# Substitutions in a minibinder against a Streptomyces Roadblock/LC7 protein

The target is a Roadblock/LC7 domain-containing protein from Streptomyces.

Target sequence: MTDNDRAIKNDDYSLVLKPLLEISKVRHVVVASSDGMLVAASESLPRDRAEGVAAMSSSVLSAIRATTNAALQPDTDNPVDNPIETITTITELGTCMMMPAGYNAFLVVVGDQDMPMGVVAGLAARQARKVGEKLMSVPARDAGDTRS

Starting binder, the first reference: DRDIEGGLRVIDEDDDEVFFYYEKEKHYIAIQAVRVKGGYRVTAVLAYIDPDNGEEETLRSLREVFPDSDDLFEVAKRIFRAYKKVVDERLAQ

This is the structural model for those sequences.
């Protein structure tokens, strides 16, 4: 594992983040792993803050799923996790959208309260799928054997 | 990204999908083309966004399959021209 491997990985995530940032009311985008590590963030967000977002994202999704399922009480005899598709938090200072990106990551989109949620939700779902696919395709244990 | 006509940009593209986007003064036009058998499914929206609360009003929309014989970028430009005319008329008022 070299600095070039890390730089290539960061460049790949820049391409995932960039389309969301083309929407003028979107301010920040963060990719976090399920264990709370920062994977990537837009340059608009200082690294320490992005790391804070990443650290908390897994717990937030778990707590919201547990709360939601307590209210919905899934109706099956089988244990079924009702997976979160999207969490949207609206505040006076802006809106935060979070969604799972496969099993191992989360995408977080932060923008103005009036960011266009119709297009943001659709585009974010597309980018979250790309994140999930990317993390599934290159396990860290296989990195020493990875070639183009 | 690249501007392909009058501010309409390709903001994301892969083998199966192209996403076109335009925004101006509380309006946006989003055009998504997704590969399907024999062509592309195009979904387009023109929306107005209330600046006070972020609520969206759909002014125009389209969901239609176009065959491979149609140039996808020319289809997107044609839809864009029609939708941008609506935006320009609204902003001129």
């Amino acid at each position: 594992m070299t600095d070039n491997d890390r730089a290539i990985k960061n460049d790949d995530y820049s391409l995932v983040l960039k389309p969301l940032l083309e929407i003028s009311k979107v301010r920040h985008v963060v990719v976090a792993s399920s264990d709370g590590m920062l994977v990537a963030a837009s340059e608009s967000l200082p690294r320490d803050r992005a790391e804070g977002v990443a650290a908390m994202s897994s717990s937030v999704l778990s707590a919201i799923r547990a709360t939601t399922n307590a209210a919905l009480q899934p109706d099956t005899d089988n244990p079924v996790d009702n997976p979160i598709e999207t969490i949207t938090t609206i505040t006076e200072l802006g809106t935060c959208m979070m969604m799972p990106a496969g099993y191992n990551a989360f995408l977080v989109v932060v923008g103005d309260q009036d960011m266009p949620m119709g297009v943001v939700a659709g585009l974010a779902a597309r980018q979250a799928r790309k994140v999930g696919e990317k993390l599934m395709s290159v396990p860290a244990r296989d990195a020493g054997d990875t070639r183009s | 990204d690249r501007d392909i006509e009058g501010g309409l940009r390709v903001i994301d593209e892969d083998d199966d999908e192209v996403f076109f986007y335009y925004e101006k003064e509380k309006h946006y036009i989003a055009i998504q083309a997704v590969r399907v058998k024999g062509g592309y499914r195009v979904t387009a929206v023109l929306a107005y966004i209330d600046p006070d609360n972020g609520e969206e009003e759909t002014l125009r929309s389209l969901r239609e399959v176009f065959p491979d014989s149609d140039d996808l970028f020319e289809v997107a430009k044609r839809i864009f021209r029609a939708y941008k005319k609506v935006v320009d008329e609204r902003l001129a008022q």

None of these binders has been made or tested, so all structures and outcomes are predictions.

## Trial 1: leucine in place of Tyr28, threonine in place of Asp52, methionine in place of Glu56

Problem: How does the binder fare with leucine and methionine on its strands and threonine in a loop?

Solution: It is a far poorer predicted binder, with no reliable placement on the target. In the reference, Tyr28 rests against target Pro116 and Val119, Glu56 hydrogen-bonds to the backbone of target Met117 and Gly118, and Asp52 only grazes target Gln113. Losing the ring and those hydrogen bonds may explain the drop, though their effects cannot be separated.

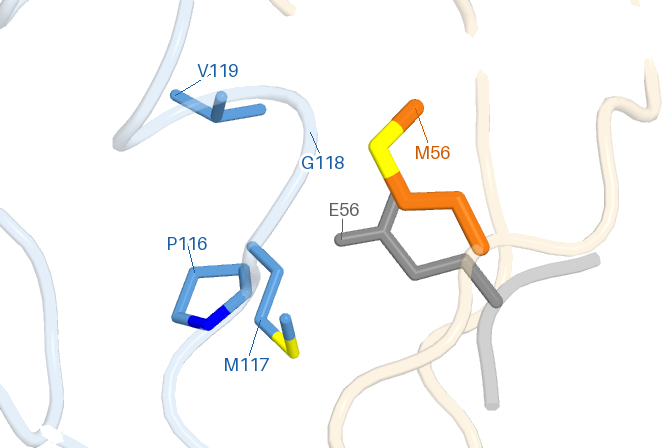
Methionine (orange) in place of binder Glu56 (gray), with target Pro116, Met117, Gly118 and Val119 in blue. These views use one predicted model apiece and draw its polar contacts as dashes; the text follows the consensus of the predictions, so the two can differ.

## Trial 2: histidine in place of Asp1, glutamine in place of Tyr28, valine in place of Glu56

Problem: What follows when the binder's first residue changes along with these two strand positions?

Solution: The result is a much poorer predicted binder, whose bound arrangement is uncertain. Histidine removes a negative charge near target Glu22. However, glutamine offers target Pro116 and Val119 no aromatic surface, and valine's side chain cannot accept hydrogen bonds from the target backbone. Either loss could be responsible.

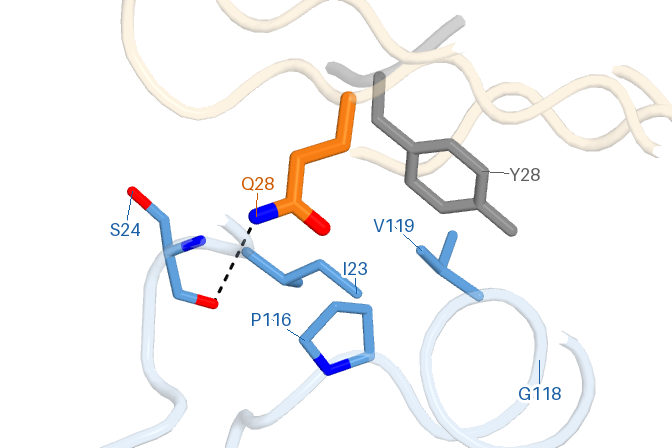
Glutamine in place of binder Tyr28, near target Pro116, Gly118 and Val119.

## Trial 3: histidine in place of Arg9 and Ile11, isoleucine in place of Tyr28

Problem: What do histidines on the binder's second strand and isoleucine on its fourth do?

Solution: They make a far poorer predicted binder that finds no dependable fit. The reference uses Arg9 and Ile11 to meet target Glu22, and Tyr28 to cover target Pro116 and Val119. Each variant lacking Tyr28 fares badly, which suggests that the ring matters, but each also carries other substitutions.

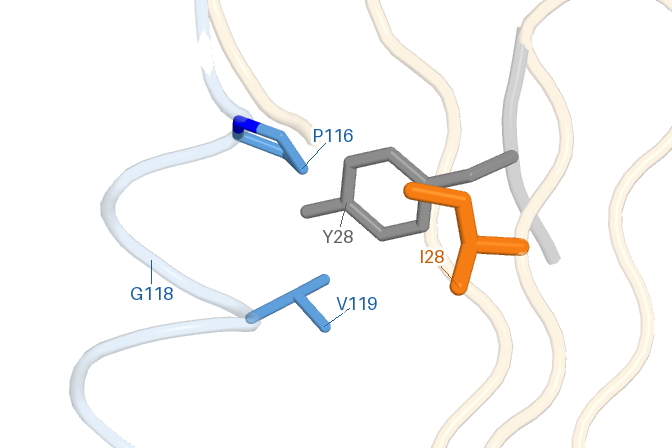
Isoleucine in place of binder Tyr28, beside target Pro116, Gly118 and Val119.

## Trial 4: leucine in place of Glu56

Problem: What happens when this acid on the binder's sixth strand becomes hydrophobic?

Solution: The variant is a poorer predicted binder. Leucine still lies against target Pro116 but gives up the hydrogen bonds to the backbone of target Met117 and Gly118. Binder Phe19 and Tyr28 also lose touch with target Val119, so the glutamate probably helps seat the neighbouring hydrophobic patch.

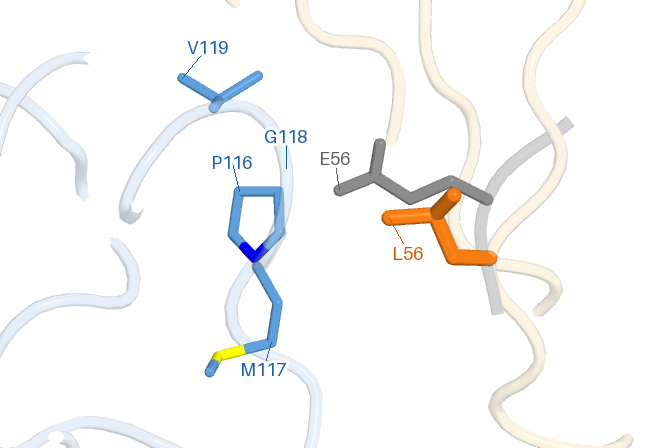
Leucine in place of binder Glu56, with target Pro116 through Val119.

## Trial 5: lysine in place of Arg9

Problem: Does it matter which positive side chain occupies this spot on the binder's second strand?

Solution: Predicted binding is about the same, and the reference keeps Arg9. Arginine forms a salt bridge with target Glu22 and a hydrogen bond to its backbone, while lysine makes no lasting contact. Those interactions apparently contribute little.

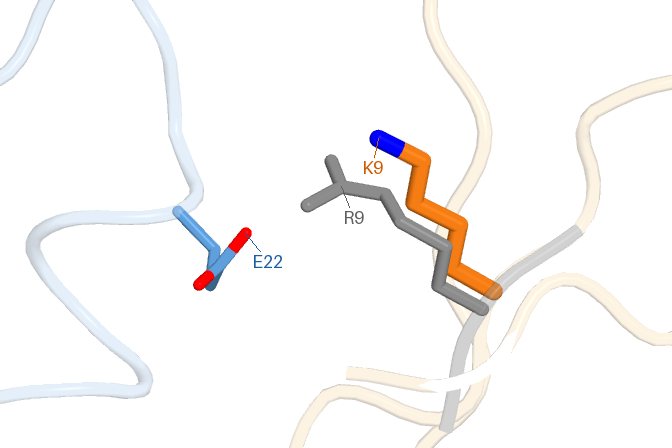
Lysine in place of binder Arg9, with target Glu22.

## Trial 6: serine in place of Asp1

Problem: How does a small, neutral side chain fare at the start of the binder?

Solution: This is a better predicted binder, and it becomes the reference. Asp1 holds a negative charge close to target Glu22, which is also negative. Serine stays against that glutamate and hydrogen-bonds to it, so the gain plausibly comes from exchanging repulsion for attraction.

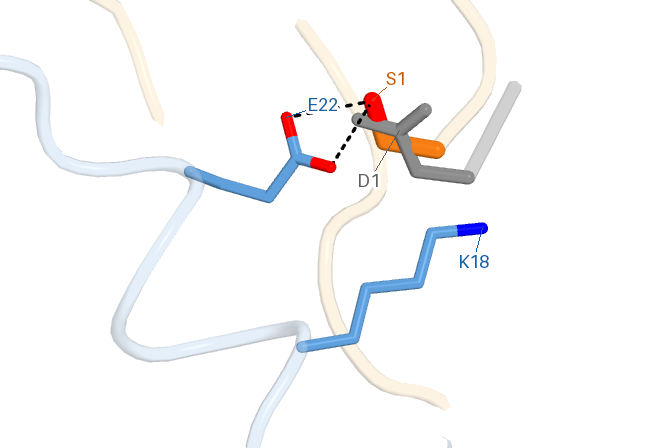
Serine in place of binder Asp1, near target Lys18 and Glu22.

## Trial 7: arginine in place of Ile11, glutamine in place of Glu23

Problem: What comes of adding a positive charge to the binder's second strand and removing a negative one from its third?

Solution: A far poorer predicted binder results, with no trustworthy bound structure. In the reference, Ile11 leans on target Glu22, and binder Glu23 hydrogen-bonds to the side chain and backbone of target Ser24. Arginine may fit badly where the compact isoleucine sits, or glutamine may be a weaker acceptor than glutamate.

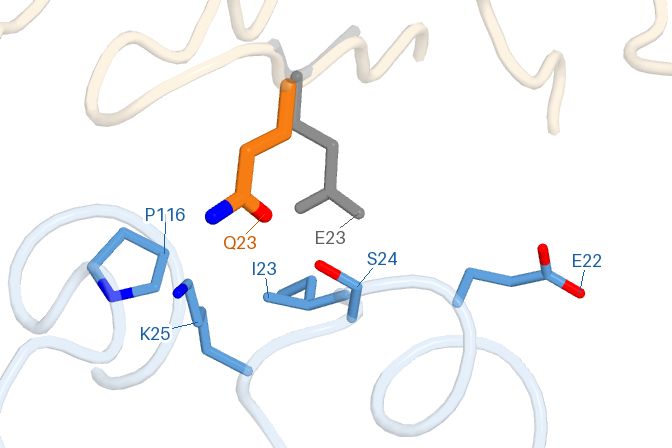
Glutamine in place of binder Glu23, overlaid on the reference pose near target Ile23, Ser24 and Lys25.

## Trial 8: leucine in place of Asp12, valine in place of Phe19, isoleucine in place of Glu23

Problem: How do these branched hydrophobic residues suit the binder's second and third strands?

Solution: The design is a much poorer predicted binder and cannot be placed with confidence. Leucine cannot reproduce the salt bridges from Asp12 to target Arg126 and Lys130. Valine has less reach than Phe19 toward target Val119 and Leu123, and isoleucine's side chain cannot hydrogen-bond to target Ser24. Any of these could contribute.

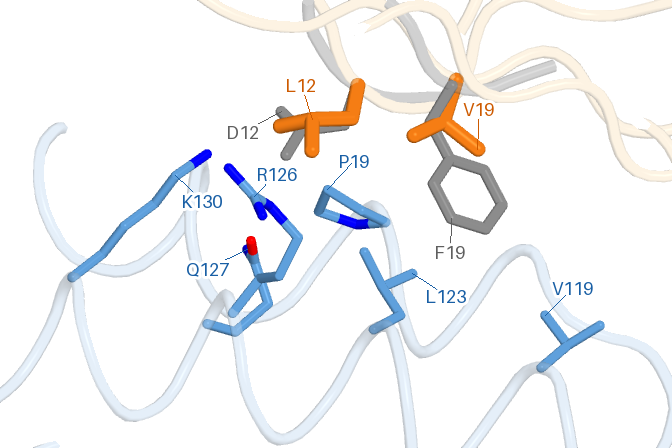
Leucine in place of binder Asp12 and valine in place of Phe19, with target Val119, Leu123, Arg126 and Lys130.

## Trial 9: lysine in place of Ile11, tryptophan in place of Asp14

Problem: What is the effect of a positive charge and a large ring on the binder's second strand?

Solution: Together they give a far poorer predicted binder, with no settled position on the target. Tryptophan cannot keep the salt bridge from Asp14 to target Arg126. As in trial 7, a long charged residue also replaces Ile11, although neither trial isolates that substitution.

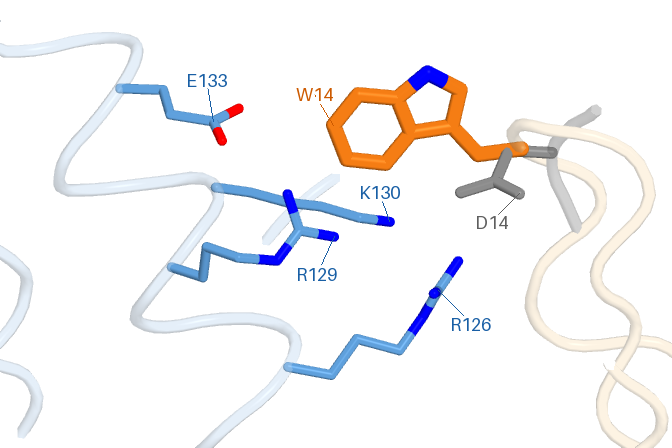
Tryptophan in place of binder Asp14, overlaid on the reference pose near target Arg126, Arg129 and Lys130.

## Trial 10: tryptophan in place of Phe19, arginine in place of Glu56

Problem: How does the binder respond to a larger ring on its third strand and a reversed charge on its sixth?

Solution: It is a better predicted binder, and both substitutions enter the reference. Trp19 lies against target Gly122 and Leu123, whereas phenylalanine meets Val119 and Leu123. Glycine has no side chain, leaving room on the helix for a broad ring. Arg56 loses the backbone hydrogen bonds and only brushes target Met117, while binder Tyr28 leaves target Val119. Tryptophan thus seems the likelier source of the gain, though it is not tested alone.

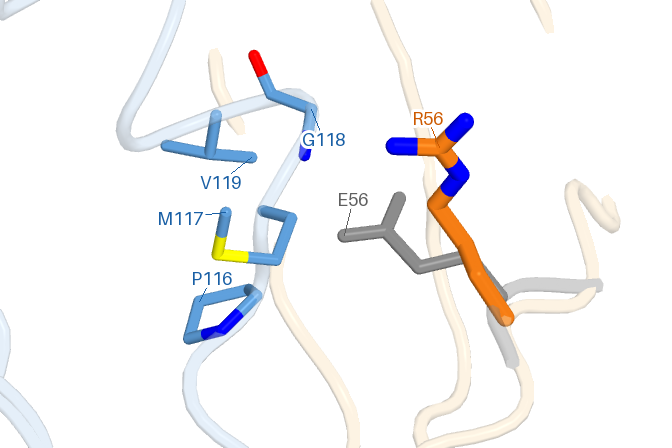
Arginine in place of binder Glu56, with target Pro116 through Val119.

## Trial 11: asparagine in place of Lys26, valine in place of Ile49, glutamate in place of Arg56

Problem: What if the binder's glutamate returns, alongside shorter side chains in a loop and on the fifth strand?

Solution: The combination is a better predicted binder and is carried forward as the reference. Asn26 hydrogen-bonds to target Asp114, where lysine has no stable contact. Val49, like isoleucine, touches target Asp114 and Pro116. Glu56 regains target Pro116 and the backbone of Met117 and Gly118. Binder Trp19 and Tyr28 now reach target Val119, and Trp19 also meets target Arg126. The substitutions may share the credit.

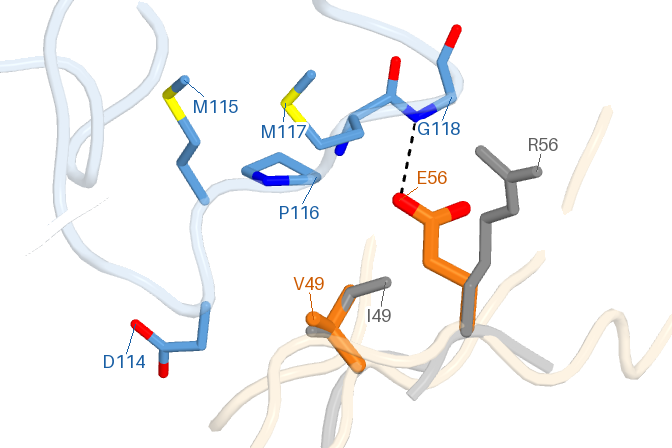
Glutamate in place of binder Arg56 and valine in place of Ile49, with target Asp114 through Gly118.

## Trial 12: glutamine in place of Asn26

Problem: Does a longer amide in this binder loop make a difference?

Solution: The two are comparable predicted binders, so Asn26 stays. Glutamine keeps the hydrogen bond to target Asp114 and also bonds to target Lys25. The cost of ordering a more flexible side chain may offset the added contact.

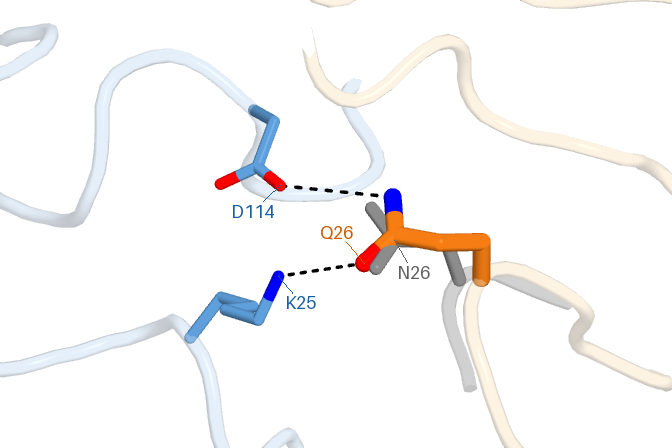
Glutamine in place of binder Asn26, near target Lys25 and Asp114.

## Trial 13: arginine in place of Glu17

Problem: What does reversing this charge on the binder's third strand do?

Solution: It yields a poorer predicted binder. A salt bridge with target Arg126 gives way to neighbouring positive charges, and binder Trp19 loses its contact with that arginine. New salt bridges from binder Asp14 to target Lys130 and from binder Asp16 to target Arg126 apparently do not make up for the repulsion.

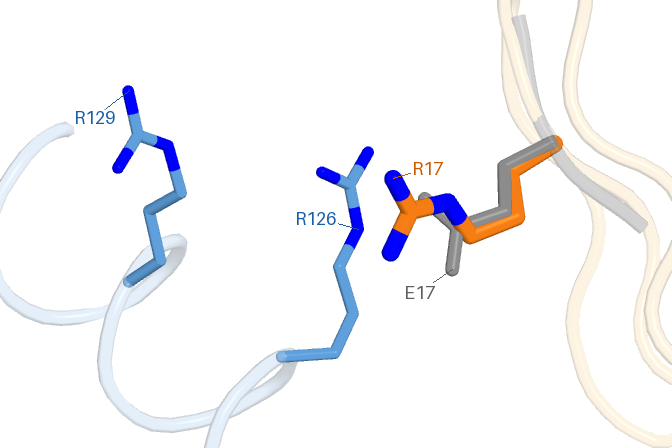
Arginine in place of binder Glu17, beside target Arg126 and Arg129.

## Trial 14: tryptophan in place of Val49

Problem: How does a large aromatic side chain fare on the binder's fifth strand?

Solution: This variant is a far poorer predicted binder. Tryptophan keeps contact with target Pro116 and hydrogen-bonds to the backbone of target Asp114. However, binder Asn26 loses its bond to that aspartate, and binder Ala30 parts from target Val119. The bulk probably pushes nearby contacts apart.

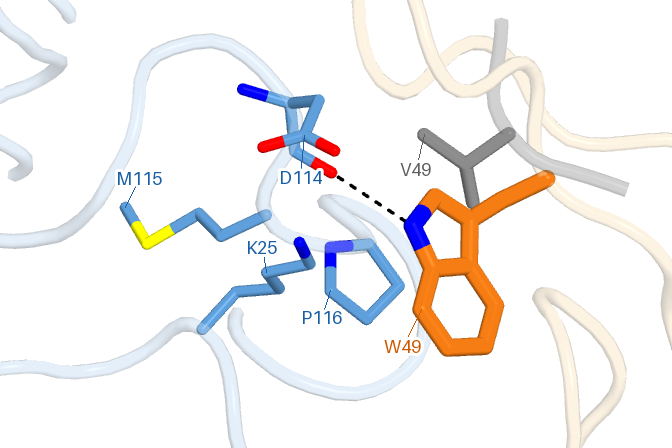
Tryptophan in place of binder Val49, with target Asp114, Met115 and Pro116.

## Trial 15: lysine in place of Asp14, proline in place of Glu56

Problem: What follows from replacing these acids on the binder's second and sixth strands?

Solution: The pair makes a poorer predicted binder. Lys14 hydrogen-bonds to target Arg126 through its own backbone, but the salt bridge is gone. Pro56 has no persistent target contact, and binder Trp19 and Tyr28 come away from target Val119. That echoes trial 4, though either substitution could be costly.

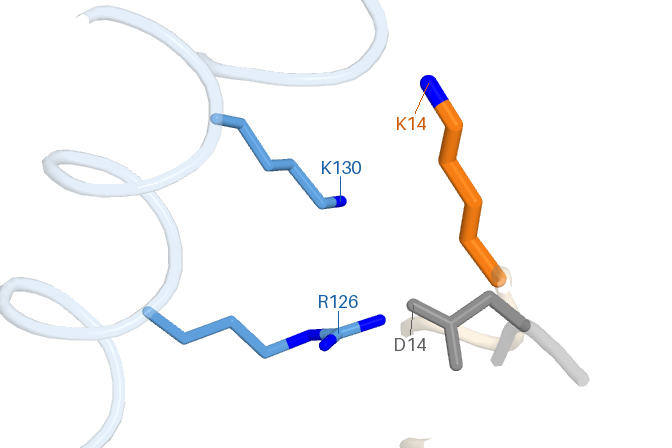
Lysine in place of binder Asp14, near target Arg126 and Lys130.

## Trial 16: valine in place of Tyr21

Problem: What happens when this ring on the binder's third strand gives way to a small branched side chain?

Solution: Predicted binding is essentially unchanged, and the reference retains Tyr21. Valine still touches target Ile23 but no longer Val119. Binder Arg9 loses its salt bridge and binder Trp19 leaves target Arg126, while binder Ile11 gains contact with target Pro19 and Ile23. This repacking may balance the losses.

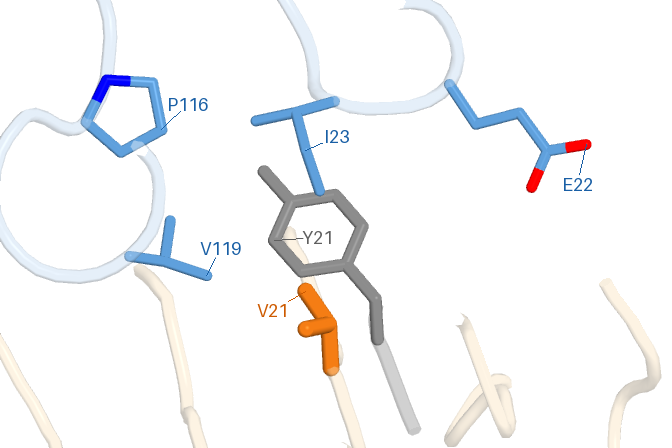
Valine in place of binder Tyr21, with target Glu22, Ile23, Pro116 and Val119.

## Trial 17: asparagine in place of Arg9, tryptophan in place of Asn26, histidine in place of Val49

Problem: How does the binder fare with an amide on its second strand and rings in a loop and on its fifth?

Solution: It is a poorer predicted binder. Asn9 lets go of target Glu22, a loss that trial 5 suggests is tolerable. Trp26 and His49 both hydrogen-bond to target Asp114, and other hydrogen bonds form nearby. Yet binder Trp19 and Ala30 lose target Val119, and binder Glu56 shifts its packing from target Pro116 to Gly118. As in trial 14, larger residues may disturb the fit.

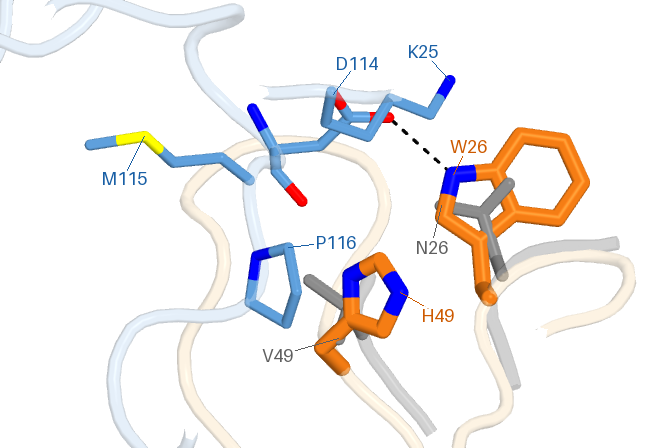
Histidine in place of binder Val49 and tryptophan in place of Asn26, near target Lys25, Asp114 and Pro116.

## What this target wants from a binder

The best design overall is the reference from trial 11, a far better predicted binder than the start. It carries serine in place of Asp1, tryptophan in place of Phe19, asparagine in place of Lys26 and valine in place of Ile49.

Final sequence: SRDIEGGLRVIDEDDDEVWFYYEKENHYIAIQAVRVKGGYRVTAVLAYVDPDNGEEETLRSLREVFPDSDDLFEVAKRIFRAYKKVVDERLAQ

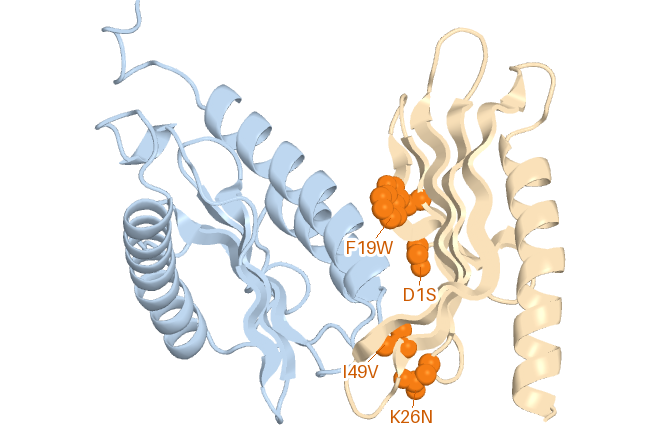
The whole final complex, with the target pale blue, the binder pale orange and side chains that differ from the start as orange spheres.

The predictions favor an aromatic centre, with binder Trp19 over target Val119, Gly122 and Leu123, and binder Tyr28 against target Pro116 and Val119. Around it they favor acids: binder Glu56 at the backbone of target Met117 and Gly118, and binder Asp12, Asp14 and Glu17 facing the basic patch around target Arg126 and Lys130. Neutral polar residues suit binder positions 1 and 26, beside target Glu22 and Asp114, and position 49 does best with a compact hydrophobic side chain. Binder Ile11 and Glu23 seem worth keeping, although their support, like that for positions 12, 14, 19 and 28, comes only from combined substitutions.

Lysine at binder position 9 and valine at 21 are tolerated. The predictions argue against like charges near target Glu22 or Arg126, a hydrophobic replacement for binder Glu56, and bulk at binder position 49, even when it adds a hydrogen bond.